A glutamate on a target helix, faced by a cluster of binder arginines, is the landmark of this site. The target is a CXXX repeat peptide modification system protein from Bacillota, possibly just one domain of it, and the binder is a 68-residue minibinder.

Target sequence: MSNEKVGIVSEQEKDEILNLYERKTALQELFSSLPCLNNDIAEIELIYEKIVADLGKTTVKLEHWWSEKARKYTWKSSANGSWKIDFNTNEIFLIKVE

Starting binder: MRRKYIEEYLEILKKFKSPEEAIEFFIKQYAAAKDEDKDELLEDLGYVARYARRRGYPPSLEVLLSLL

Predicted complex (target, then binder):
Amino acid sequence: MSNEKVGIVSEQEKDEILNLYERKTALQELFSSLPCLNNDIAEIELIYEKIVADLGKTTVKLEHWWSEKARKYTWKSSANGSWKIDFNTNEIFLIKVE
Amino acid sequence: MRRKYIEEYLEILKKFKSPEEAIEFFIKQYAAAKDEDKDELLEDLGYVARYARRRGYPPSLEVLLSLL
């Protein structure tokens, strides 16, 4: 496995995707908590469908962000690799399984 | 309604005996809320649940920002 810096994004661009990851994580944690709660089934059913829908929308937005930025910045890519972002430095890394 | 900062969520969580009680309370609020308030309450619930599952509850802001 290798880790190569291939780019950097602006602070605004970093904030966009950080917000999406924060939302995704928050919704996943809520979804995972539902089976253990004492709420009425009606209360759970009301929120369940909303969580699933919002997770779907957030995932699409994440995929779009990565695709758009990869085209904008033309980052080095690899068929056996993936990109990661460092939220402290705004750096983009290509992670390859060799 | 204005979005809450992470510090506000941490203070809210301190008012409950357990993270599960906090989540249960916010789900009741969500179920009873007007449609215009539901999106904000869903976001509140997501953050409450996220903070509840982390070791070191209530977590620091720096720790939360480092997670992916």

That glutamate is Glu29. Nearby, target Leu27, Leu30 and Ile47 form a hydrophobic patch, and Leu37, Asn38 and Asn39 lie in a loop. The binder's second helix meets the loop, while its third crosses the patch toward Glu29. Nothing here is measured: the structures are predicted, and every effect on binding is a computed judgement of the modelled interface.

## Arg53Lys

Binder Arg53, on the third helix, rests against target Glu29 and forms a salt bridge with it. With lysine there, the variant scores about level with the start, which remains the running best. Lys53 only grazes target Ser32 and Ser33. The bridge appears dispensable, perhaps because binder Arg54 also pairs with Glu29.

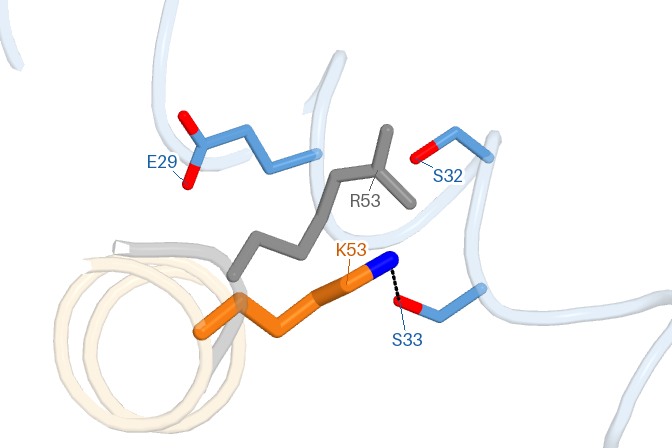
Arg53Lys near target Glu29, Ser32 and Ser33, with the old side chain gray, the new one orange and target residues blue. In every panel, a dashed line is a polar contact in that particular model; the description keeps to bonds found in a majority of the models.

## Tyr47Ile

Tyr47, also on the binder's third helix, leans on target Ala26. The swap leaves the modelled interface about as good as before and is not kept. Ile47 finds no lasting contact, so the ring probably contributes little at this stage.

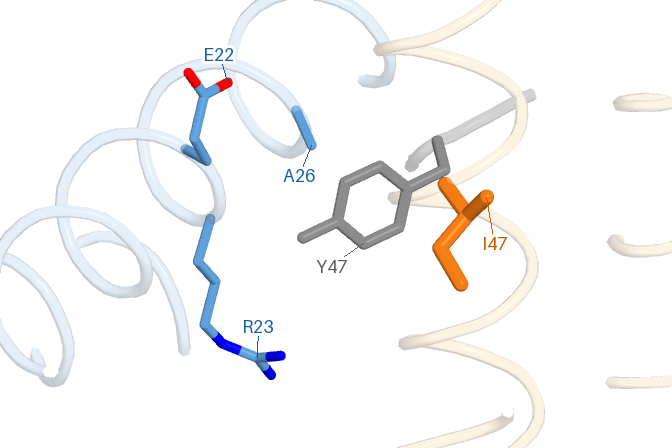
Tyr47Ile beside target Glu22, Arg23 and Ala26.

## Ile27Leu

On the second helix, binder Ile27 sits against target Asn39 and Glu43. The leucine variant scores below the running best. It cannot be placed confidently on the target. Since the two side chains are isomers, the likely issue is shape: leucine branches farther from the backbone.

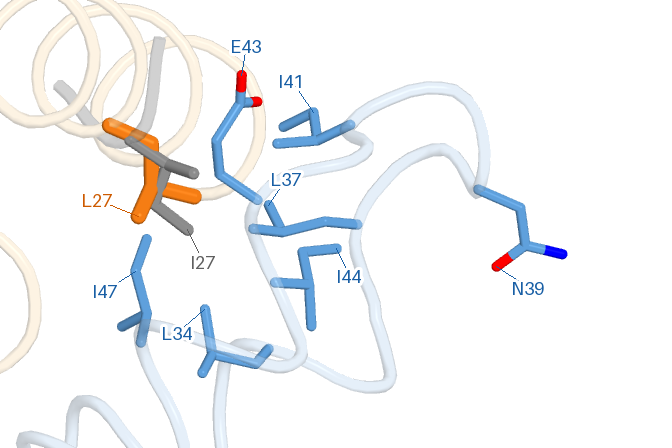
Ile27Leu among target Leu34, Leu37, Asn39, Ile41, Glu43, Ile44 and Ile47.

## Lys28Pro

Next along, binder Lys28 makes a salt bridge with target Glu43. With proline, the binder is predicted to bind more weakly, and its pose becomes uncertain. Proline removes the charge and cannot donate a helical backbone hydrogen bond; either could be responsible.

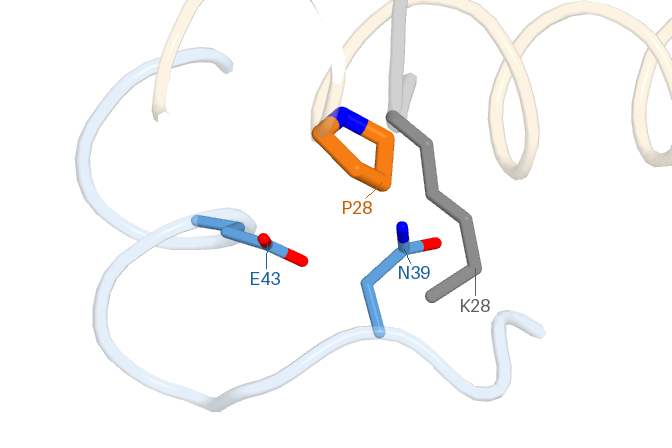
Lys28Pro near target Asn39 and Glu43.

## Glu43Ile

The binder's own Glu43, on its third helix, just brushes target Arg23. The modelled interface deteriorates with isoleucine, and no reliable pose emerges. So faint a contact hardly explains this, though attraction to the arginine may matter.

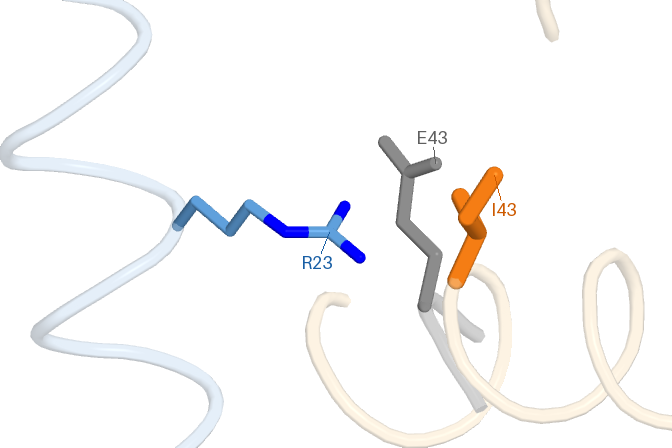
Glu43Ile near target Arg23, with the variant laid onto the earlier design's pose.

## Asp39Trp, Gly46Leu and Ala49Val

All three sit on the binder's third helix. Asp39 pairs with target Lys50 but lies near the like-charged Asp54, Gly46 grazes target Ala26 and Leu30, and Ala49 nestles against Glu29 and Leu30. Together the swaps score below the running best, without a convincing placement. Each adds bulk, so crowding is plausible, but none can be singled out.

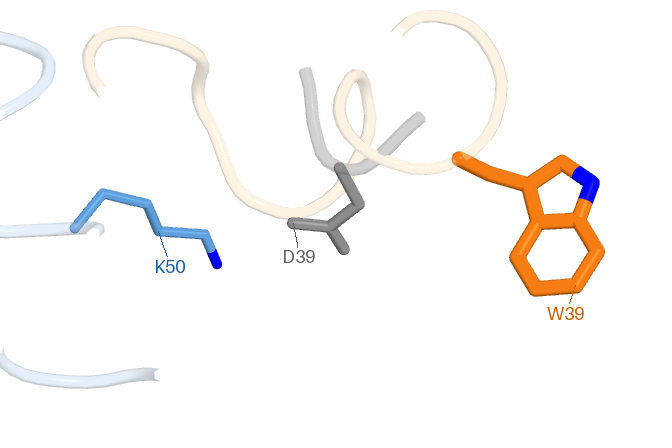
Asp39Trp near target Lys50, with the variant laid onto the earlier design's pose.

## Arg53Met

This swap removes the charge with which binder Arg53 engages target Glu29. Predicted binding is essentially unchanged, and the arginine stays. Met53 holds no steady contact, and binder Leu45 loses touch with target Ile47. Again, position 53 seems to carry little of the interface.

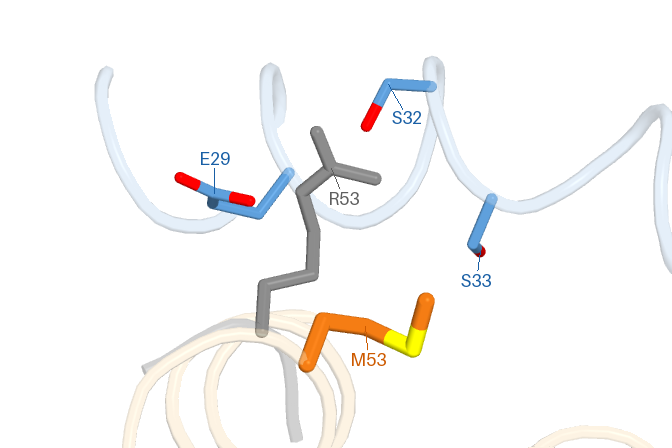
Arg53Met beside target Glu29, Ser32 and Ser33.

## Leu45Arg

From the third helix, binder Leu45 reaches target Leu30 and Ile47. Arginine here is predicted to bind more weakly. The pose is unresolved, but a long, charged side chain would probably be hard to accommodate against these hydrocarbon neighbours.

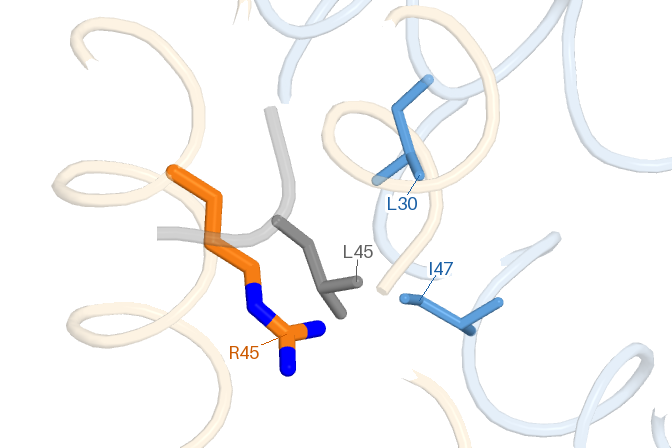
Leu45Arg by target Leu30 and Ile47, with the variant laid onto the earlier design's pose.

## Ala49Lys

Binder Ala49 tucks its methyl group against target Glu29 and Leu30. The lysine variant scores below the running best and has no dependable pose. Although Glu29 offers an opposite charge, there may be room here only for something small.

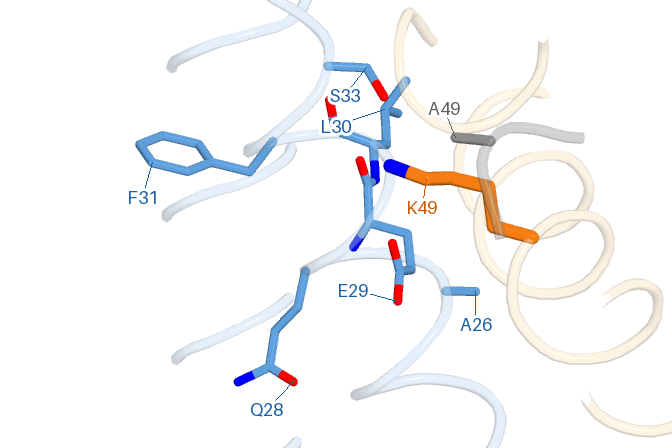
Ala49Lys among target Ala26, Gln28, Glu29, Leu30, Phe31 and Ser33, with the variant laid onto the earlier design's pose.

## Ile23Asp, Lys28Tyr and Tyr30Phe

On the binder's second helix, Ile23 touches target Leu37, Lys28 bridges to Glu43, and Tyr30 lies on Leu46 and Ile47. The modelled interface deteriorates, leaving the placement in doubt. A charge beside a leucine, a lost salt bridge and a missing hydroxyl are all candidates that this variant cannot separate.

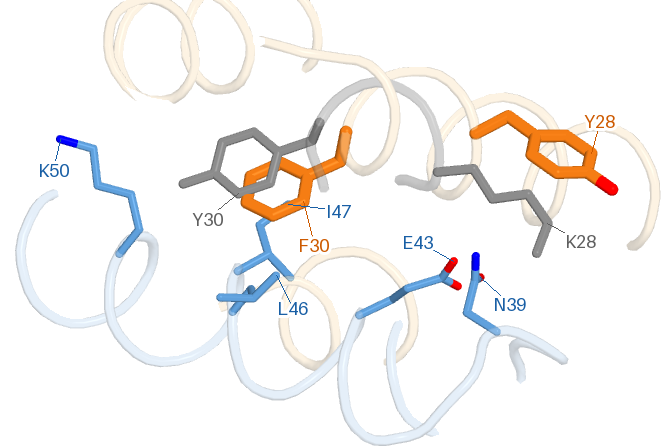
Tyr30Phe and Lys28Tyr near target Asn39, Glu43, Leu46, Ile47 and Lys50, with the variant laid onto the earlier design's pose.

## Ile27Glu, Gly46Ala and Arg50Lys

Binder Ile27 contacts target Asn39 and Glu43, and Gly46 skims Ala26 and Leu30. Binder Arg50 bridges to target Glu22 while lying across Thr25 and Glu29. This combination scores below the running best, with no trustworthy pose. A new carboxylate beside target Glu43 is a reasonable suspect, though it is not tested alone.

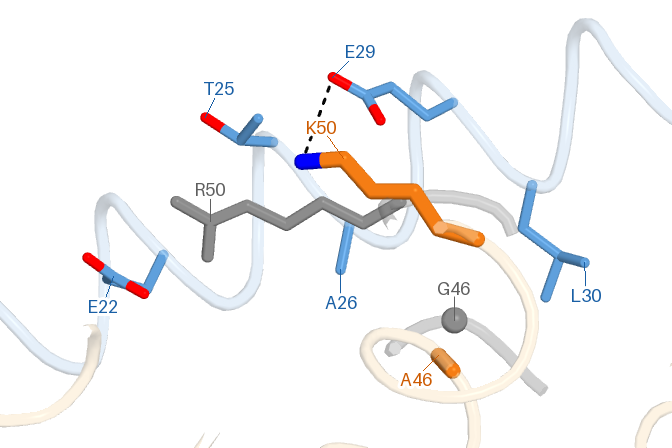
Arg50Lys and Gly46Ala near target Glu22, Thr25, Ala26, Glu29 and Leu30.

## Lys28Tyr

Here tyrosine alone replaces binder Lys28, the partner of target Glu43. The variant is predicted to bind more weakly and cannot be positioned with confidence. Tyrosine suits a helix better than proline does, so the loss of charge common to both is the simplest explanation.

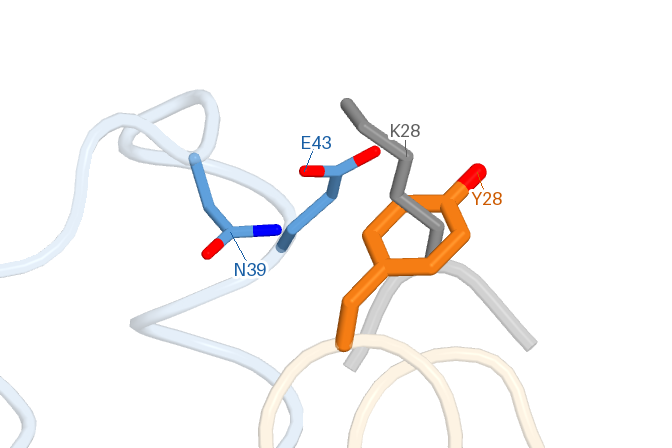
Lys28Tyr near target Asn39 and Glu43, with the variant laid onto the earlier design's pose.

## Arg50Leu

Arg50, on the binder's third helix, pairs with target Glu22 and stretches over Thr25 and Glu29. With leucine the modelled interface improves, making this the new running best. Leu50 settles on target Ala26 and Glu29. Compact hydrophobic cover for the alanine is apparently worth more than the salt bridge.

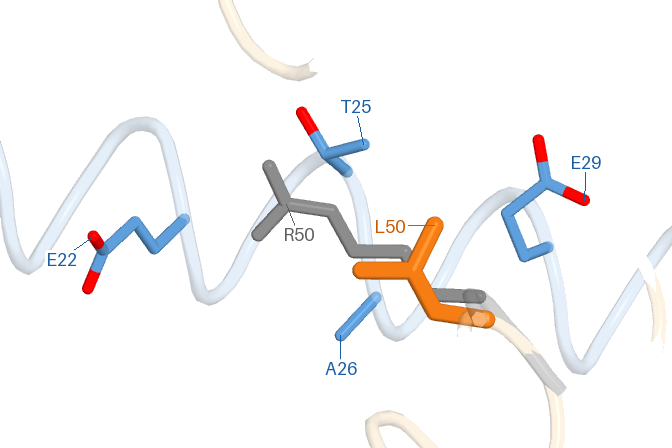
Arg50Leu beside target Glu22, Thr25, Ala26 and Glu29.

## Gly46Ala

One turn away, binder Gly46 makes only glancing contact with target Ala26 and Leu30. Alanine scores above the running best and is carried forward with Leu50. Its methyl group meets target Ala26 and Leu27, and binder Tyr47 gains a hydrogen bond to the backbone of target Arg23. Alanine probably fills a small gap and steadies the helix, which also suggests that the earlier combination containing it suffered from its other swaps.

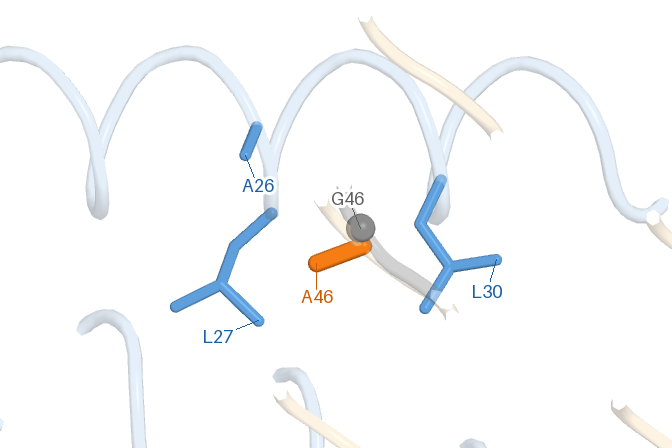
Gly46Ala by target Ala26, Leu27 and Leu30.

## Glu43Leu, Tyr47Asn and Arg53Lys

In the running best, binder Glu43 forms a salt bridge with target Arg23. Binder Tyr47 covers target Glu22 and Ala26 and hydrogen-bonds to the Arg23 backbone, while binder Arg53 pairs with Glu29 and touches Ser33. The modelled interface deteriorates, and the swaps are dropped.

Leu43 still touches Arg23 but cannot pair with its charge, and Asn47 scarcely reaches Ala26. Lys53 keeps a bridge to Glu29, while binder Arg54 loses its own. Since Arg53Lys was neutral earlier, the losses around Arg23 seem the likelier cause.

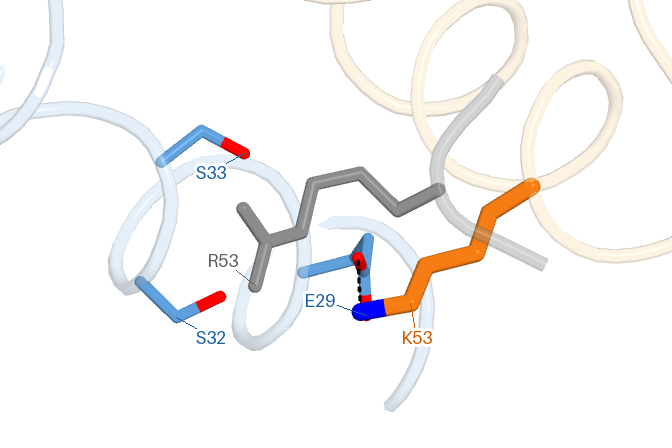
Arg53Lys near target Glu29, Ser32 and Ser33.

## Ala31Lys

Binder Ala31, on the second helix, lies against target Glu43. Lysine scores far below the running best, and no credible pose is found. As at position 49, a neighbouring glutamate apparently cannot compensate for a long side chain where the helices approach closely.

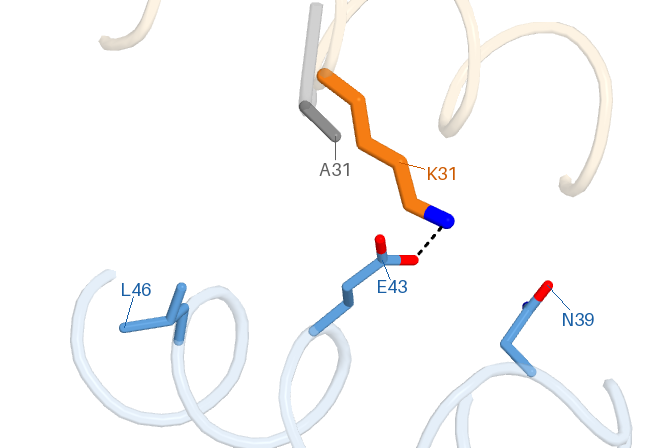
Ala31Lys near target Asn39, Glu43 and Leu46.

## Glu24Ser, Leu45Thr and Arg53Lys

Binder Glu24 lies along target Leu37, Asn38 and Asn39, hydrogen-bonding to Asn38 and, through its backbone, to Asn39. Binder Leu45 contacts target Leu30 and Ile47, and Arg53 meets Glu29 and Ser33. The variant is predicted to bind far more tightly and becomes the running best.

Ser24 gives up Leu37 and Asn38 but hydrogen-bonds to Asn39 through both side chain and backbone. Thr45 keeps the leucine's partners, while Lys53 only brushes Glu29 and Ser33. Binder Ile27 now also reaches target Ile44 and Ile47, and Leu50 leaves Glu29. Smaller side chains at 24 and 45 may let the helices seat more closely, but neither swap is tested alone.

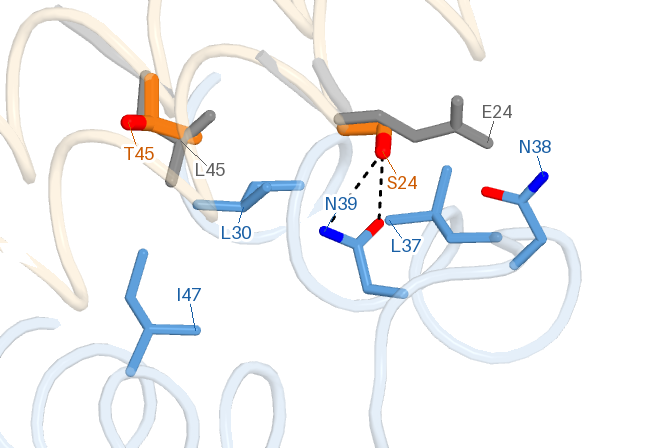
Glu24Ser and Leu45Thr near target Leu30, Leu37, Asn38, Asn39 and Ile47.

## What the target wants

The best design overall carries Glu24Ser, Leu45Thr, Gly46Ala, Arg50Leu and Arg53Lys. It scores far above the start, and its interface is confidently predicted.

Final binder: MRRKYIEEYLEILKKFKSPEEAISFFIKQYAAAKDEDKDELLEDTAYVALYAKRRGYPPSLEVLLSLL

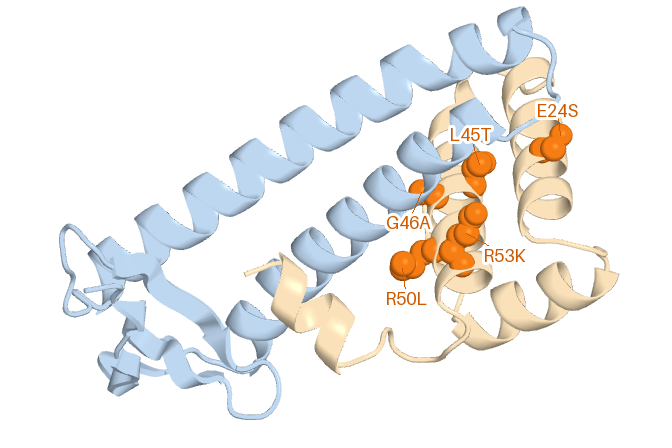
The final complex, with the target pale blue, the binder pale orange and side chains that differ from the start as orange spheres.

The predictions favor a close-fitting, largely nonpolar centre. Binder Ile27, Tyr30, Leu42 and Thr45 gather around target Ile47, while Ala46 and Leu50 cover target Ala26. Alanine suits binder positions 31, 46 and 49, and position 27 prefers isoleucine even to leucine. At the target loop, binder Ile23 rests on Leu37 and Ser24 bonds to Asn39, although the serine is favored only as part of a combination.

Around this centre, the predictions favor keeping binder Lys28 opposite target Glu43 and binder Glu43 opposite target Arg23. Binder Arg54 retains the bridge to target Glu29, whereas position 53 is permissive and position 50 does better with leucine than arginine. The swaps to avoid are proline or tyrosine at 28, isoleucine at 43, and long, charged side chains at 31, 45 or 49, even where a target glutamate lies nearby.